Client: The site has a phenylalanine on a loop, right at the end of a helix. What protein is this, and what is the binder?

Consultant: The target is an MmcQ/YjbR family DNA-binding protein from Lactococcus, and the binder is a nanobody. All structures and outcomes here are model predictions, untested by experiment.

Client: These are my sequences, numbered straight along each chain, without an antibody numbering scheme.

Target: MEKQELIDFCLSLGPTYVDYPFKKNDGSTDTTVVRHLKNKKIFALISERPKDKKDPLKEEVDLIIALKQKPELSEELRENFKAIEPAWHVNKTHWNDVYINSDMEDESIQKLISQSYELIRPKK

Starting nanobody: QVQLQESGGGLVQAGGSLRLSCAASGRSLSLFTLGWFRQAPGKEREFVAAVGWSDGSTYYADSVKGRFTISRDNAKNTVFLQMNSLKPEDTAVYYCAGDFLLDLNPDPKAYKYWGKGTQVTVSS

Consultant: That phenylalanine is the target's F81. Nearby, two helices present L73, L77 and L112, bordered by acidic E76, D103, E105 and E107 and basic K111. The nanobody approaches mainly with its CDR1 and CDR3 loops.

Client: Does L102F, in CDR3, strengthen the nanobody's hold on the target?

Consultant: No, predicted binding gets weaker. The binder's L102 has no lasting target contact, and with phenylalanine the complex cannot be placed reliably. The contacts don't explain the loss.

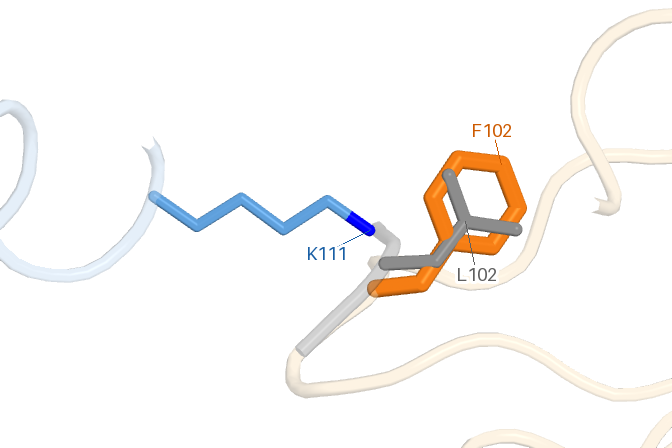
L102F near target K111, with the old side chain gray, the new one orange and target residues blue. Throughout, dashed lines are the polar contacts of just the one model drawn; the text follows the consensus of the predictions, so the two can differ.

Client: Rate F100L, also in CDR3: helps, hurts or neutral?

Consultant: It is predicted to hurt. The binder's F100 nestles among target L77, F81, S108 and L112, while its backbone hydrogen-bonds to K111. Leucine leaves the binding arrangement uncertain. It is hydrophobic too, but probably fills this space less well than a broad ring.

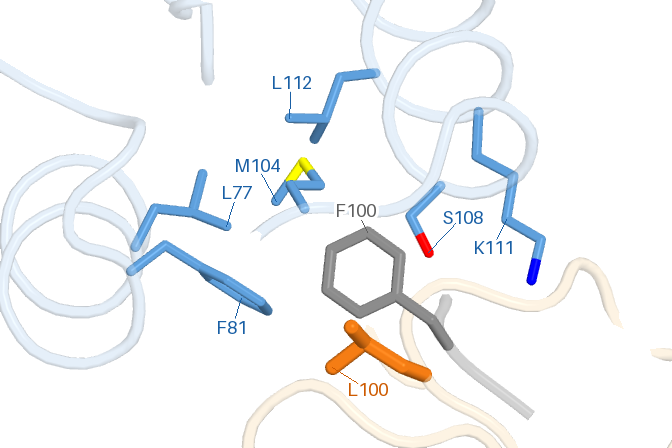
F100L with target L77, F81, S108 and L112.

Client: Imagine a variant differing only by S30R+D99E. How would its affinity compare?

Consultant: Its predicted affinity is higher, making it the best design so far. In CDR1, serine's hydrogen bond to target E76 becomes an arginine salt bridge. In CDR3, glutamate keeps aspartate's salt bridge to target K111. The added charge pairing is a plausible reason, but the replacements come together, so neither gets sole credit.

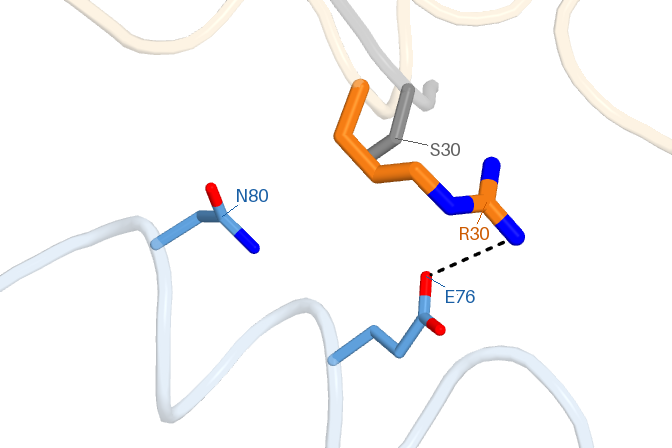
S30R with target E76 and N80.

Client: Does adding F100D to that design tighten binding?

Consultant: No, computed binding is much weaker. The ring here lies against target F81, S108 and L112, and aspartate yields no dependable arrangement. Burying a charge among oily side chains is probably costly.

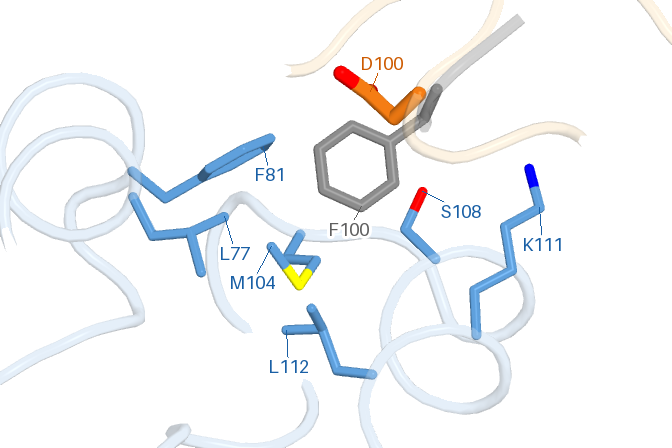
F100D with target L77, F81, S108 and L112.

Client: How do you rate R27Y+F100D?

Consultant: It hurts badly in the predictions, and the docking is uncertain. The binder's R27, in CDR1, normally forms a salt bridge with target D103, hydrogen-bonds to the backbones of N80 and D103, and rests against F81. Tyrosine cannot supply that charge, but F100D already does great damage alone, so the cost of R27Y is unknown.

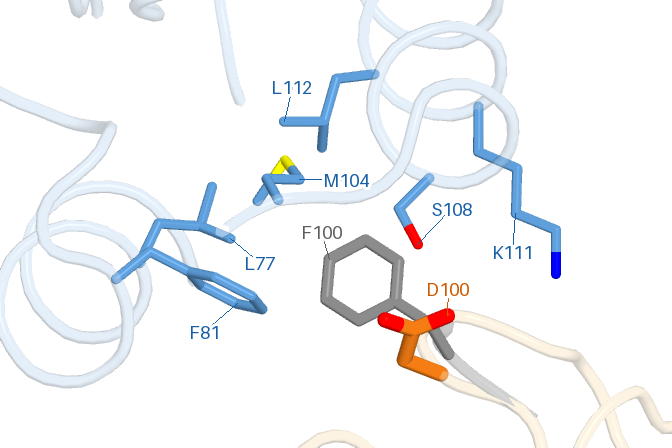
F100D with target F81, S108 and L112, the variant laid onto the earlier design's pose.

Client: Suppose the only difference from the best design so far is L31M+F100N.

Consultant: Expected affinity is far lower, with no trustworthy placement. The binder's L31, in CDR1, lies on target L73, E76 and L77. Methionine keeps its oily character, while asparagine puts a small polar group in place of the F100 ring. I suspect the latter, though this pair cannot separate them.

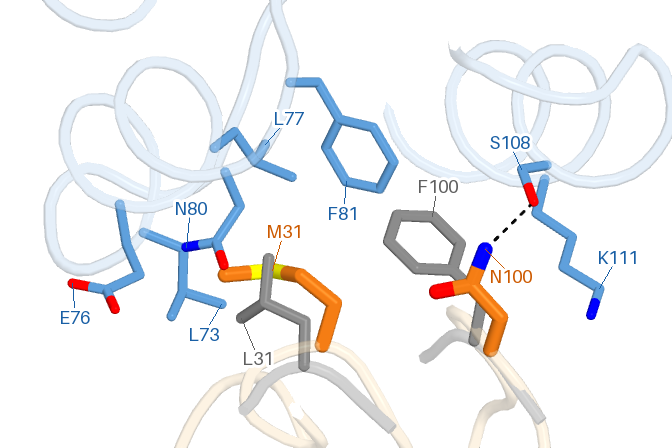
L31M+F100N with target L73, E76, L77, F81 and S108.

Client: Does E99I+F100Y improve the hold?

Consultant: No, predicted binding falls sharply, and the arrangement is again doubtful. Isoleucine cannot make the salt bridge from binder E99 to target K111, and tyrosine adds a hydroxyl to a ring in largely hydrophobic surroundings. Either could be responsible.

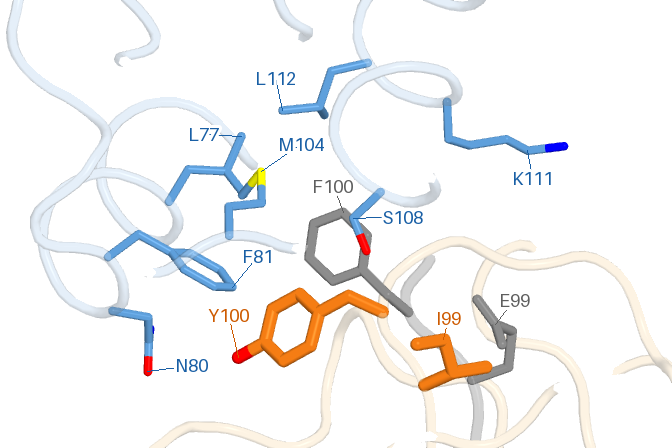
E99I+F100Y with target F81, S108, K111 and L112.

Client: Is F100V helpful, harmful or neutral?

Consultant: Very harmful, by prediction, and the complex cannot be modelled with confidence. Valine is probably too short to span target F81, S108 and L112. Together with the leucine result, this suggests that hydrophobicity is not enough and that size and shape matter.

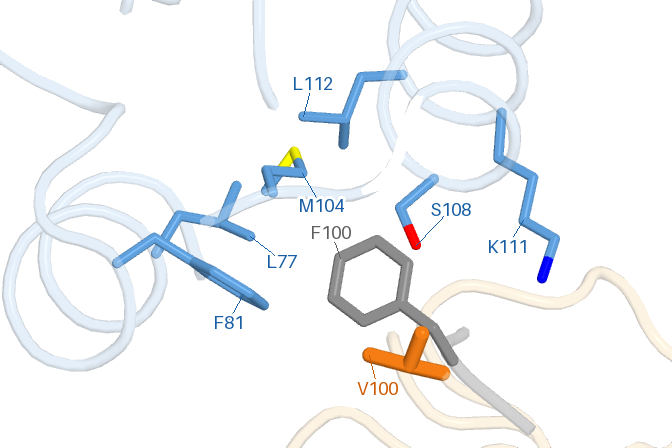
F100V with target F81, S108 and L112.

Client: Picture a variant with F32Y+K112R. Where would its affinity stand?

Consultant: Much higher in the predictions, so it becomes the best design so far. In CDR1, F32 has no stable target contact, and tyrosine only grazes target F81. In CDR3, arginine keeps lysine's salt bridges to target E105 and E107, leans on E107 and adds a hydrogen bond to S108, though it sits near the like-charged K111. Its broad guanidinium group may suit this acidic patch, but the gain belongs to the pair.

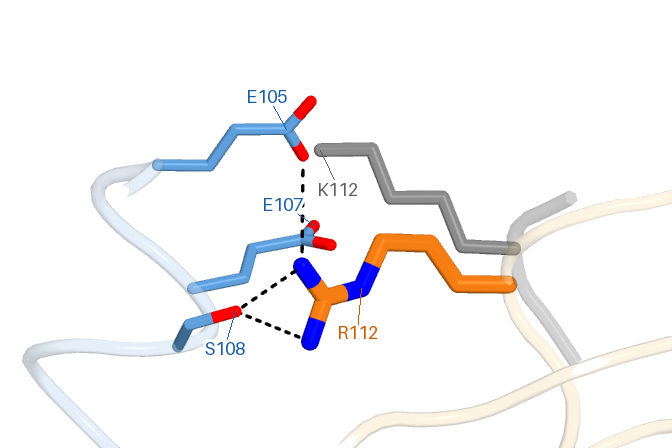
K112R with target E105, E107 and S108.

Client: Does R30G+Y113I strengthen binding from there?

Consultant: No, modelled binding is far weaker. The binder loses R30's salt bridge to target E76, and the hydrogen bond and packing that Y113, in CDR3, makes with E105. Neither new residue keeps a steady contact, so two acidic groups each lose a partner, in unknown shares of the damage.

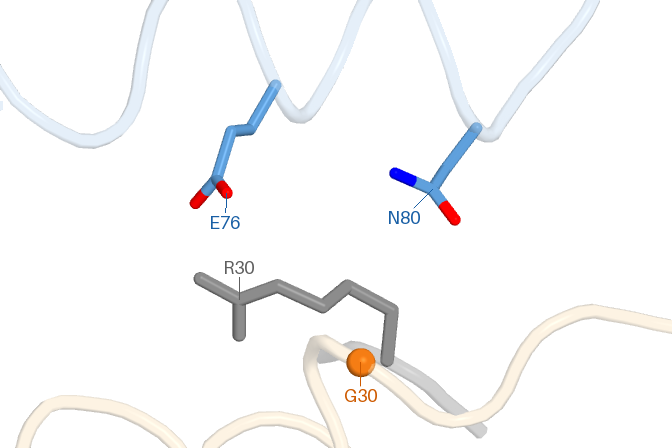
R30G with target E76 and N80.

Client: What is your rating for L31P?

Consultant: It is predicted to help, and it is carried forward. Leucine presses against target L73, E76, L77 and N80, whereas proline merely brushes L73, E76 and N80. The gains come elsewhere: binder S28 hydrogen-bonds to E76 and, through its backbone, to N80, F100 settles against K111, and binder R112 no longer crowds that lysine. Proline restricts the backbone and may hold CDR1 in a better shape.

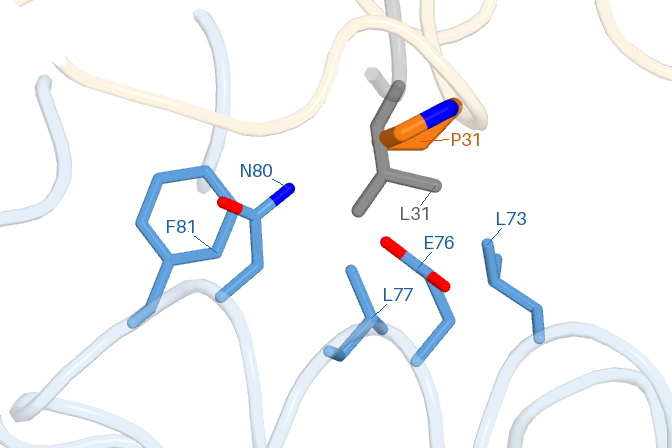
L31P with target L73, E76, L77 and N80.

Client: If R112L is the only further change, how does affinity compare?

Consultant: Predicted affinity is far lower. The binder's R112 now bridges to target E105, rests on E107 and hydrogen-bonds to S108, while leucine just skims E105. Binder E99 and Y113 lose packing as well. An uncharged, oily side chain seems a poor match for this acidic patch.

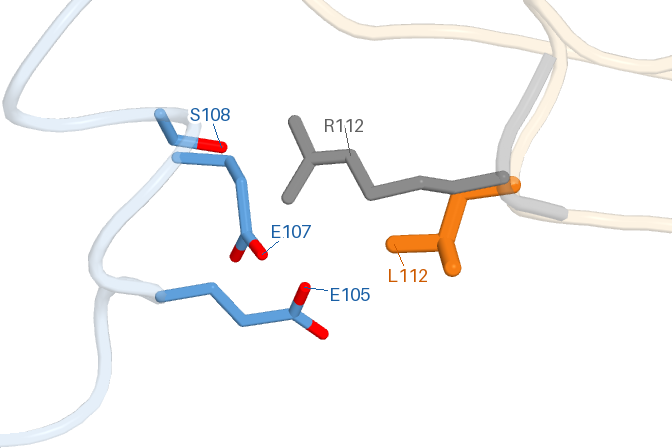
R112L with target E105, E107 and S108.

Client: Does R30H give a firmer hold?

Consultant: No, expected binding weakens. At this stage the binder's R30 simply lies against target E76. Histidine keeps that contact and adds a hydrogen bond, so the contacts don't explain the drop. Perhaps a mostly neutral ring forfeits arginine's general attraction to an acidic surface.

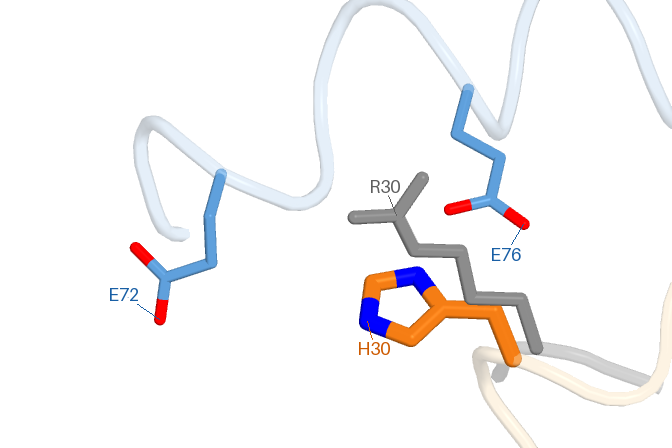
R30H with target E72 and E76.

Client: Would L101Q+R112N help, hurt or do neither?

Consultant: It is predicted to hurt greatly. The binder's L101, in CDR3, sits against target L73, K111 and L112, and glutamine trades all that for a hydrogen bond to Q115. Asparagine gives up arginine's salt bridge and hardly reaches E105. Binder E99, F100 and Y113 also lose some packing. Both replacements plausibly contribute.

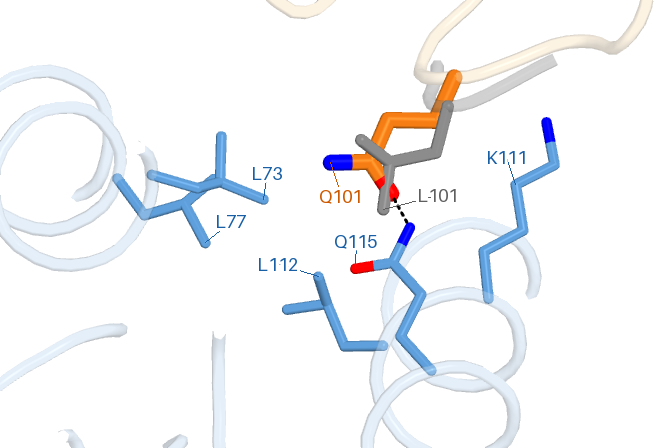
L101Q with target L73, K111, L112 and Q115.

Client: Imagine the best design so far with S28Y+Y32M. What happens to affinity?

Consultant: Computed affinity is much lower. In CDR1, Y28 abandons serine's hydrogen bonds to target E76 and N80, lying instead against F81 and S108 and hydrogen-bonding to the latter. M32 loses the light touch on F81. Although binder P31 gains packing with L73, F100 comes away from F81, R27 loses its bond to the D103 backbone, and Y113 loses packing with E105. The new ring may displace better contacts, but its effect is not isolated.

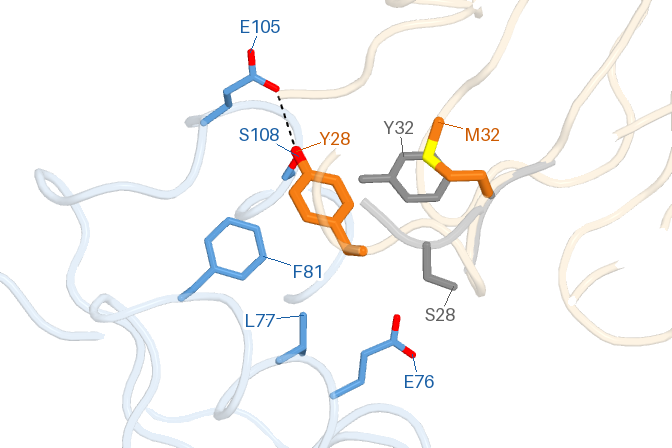
S28Y+Y32M with target E76, F81 and S108, the old binder laid onto the new pose.

Client: Does S28R strengthen the hold?

Consultant: Yes, predicted binding is stronger, and the replacement is kept. Serine's hydrogen bond to target E76 gives way to salt bridges with both E76 and E79. The backbone bond to N80 survives, the arginine lies against N80, and binder P31 now meets L77. A long, positive side chain appears well suited to two glutamates a helical turn apart.

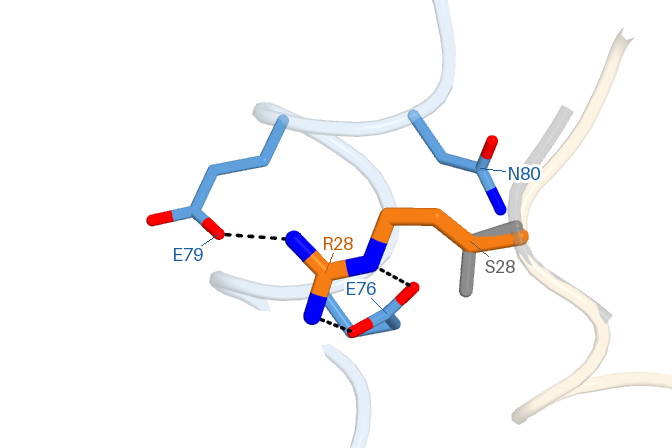
S28R with target E76, E79 and N80.

Client: Which design is best overall?

Consultant: The one carrying S28R+S30R+L31P+F32Y+D99E+K112R. It is predicted to bind far better than the start, with a confidently modelled interface.

Its sequence is: QVQLQESGGGLVQAGGSLRLSCAASGRRLRPYTLGWFRQAPGKEREFVAAVGWSDGSTYYADSVKGRFTISRDNAKNTVFLQMNSLKPEDTAVYYCAGEFLLDLNPDPKAYRYWGKGTQVTVSS

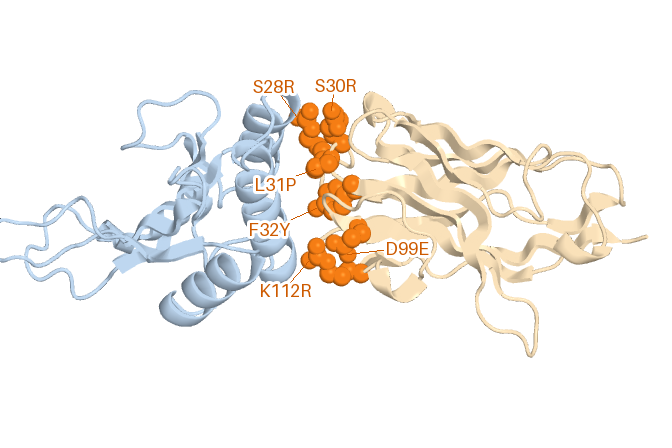
The whole final complex, target pale blue and binder pale orange, with side chains that differ from the start as orange spheres.

Client: So what does this target want from a binder?

Consultant: The predictions favor a hydrophobic center with charged partners around it. Binder F100 fills the space among target L77, F81, S108, K111 and L112, with L101 beside it and W53, from CDR2, against K70 and L73. Around that center they favor arginines facing the acidic rim: R27 at D103, R28 at E76 and E79, R30 at E76, and R112 at E105 and E107. Binder E99 pairs with K111, Y113 hydrogen-bonds to E105, and P31 seems to shape CDR1. The support for R27, E99, L101, Y32 and Y113 comes from contacts and combined replacements, and for W53 from contacts alone.

The predictions argue against smaller or charged side chains at binder position 100, uncharged ones at 30 or 112, and phenylalanine at 102. They also caution against trading packing or charge for an extra hydrogen bond.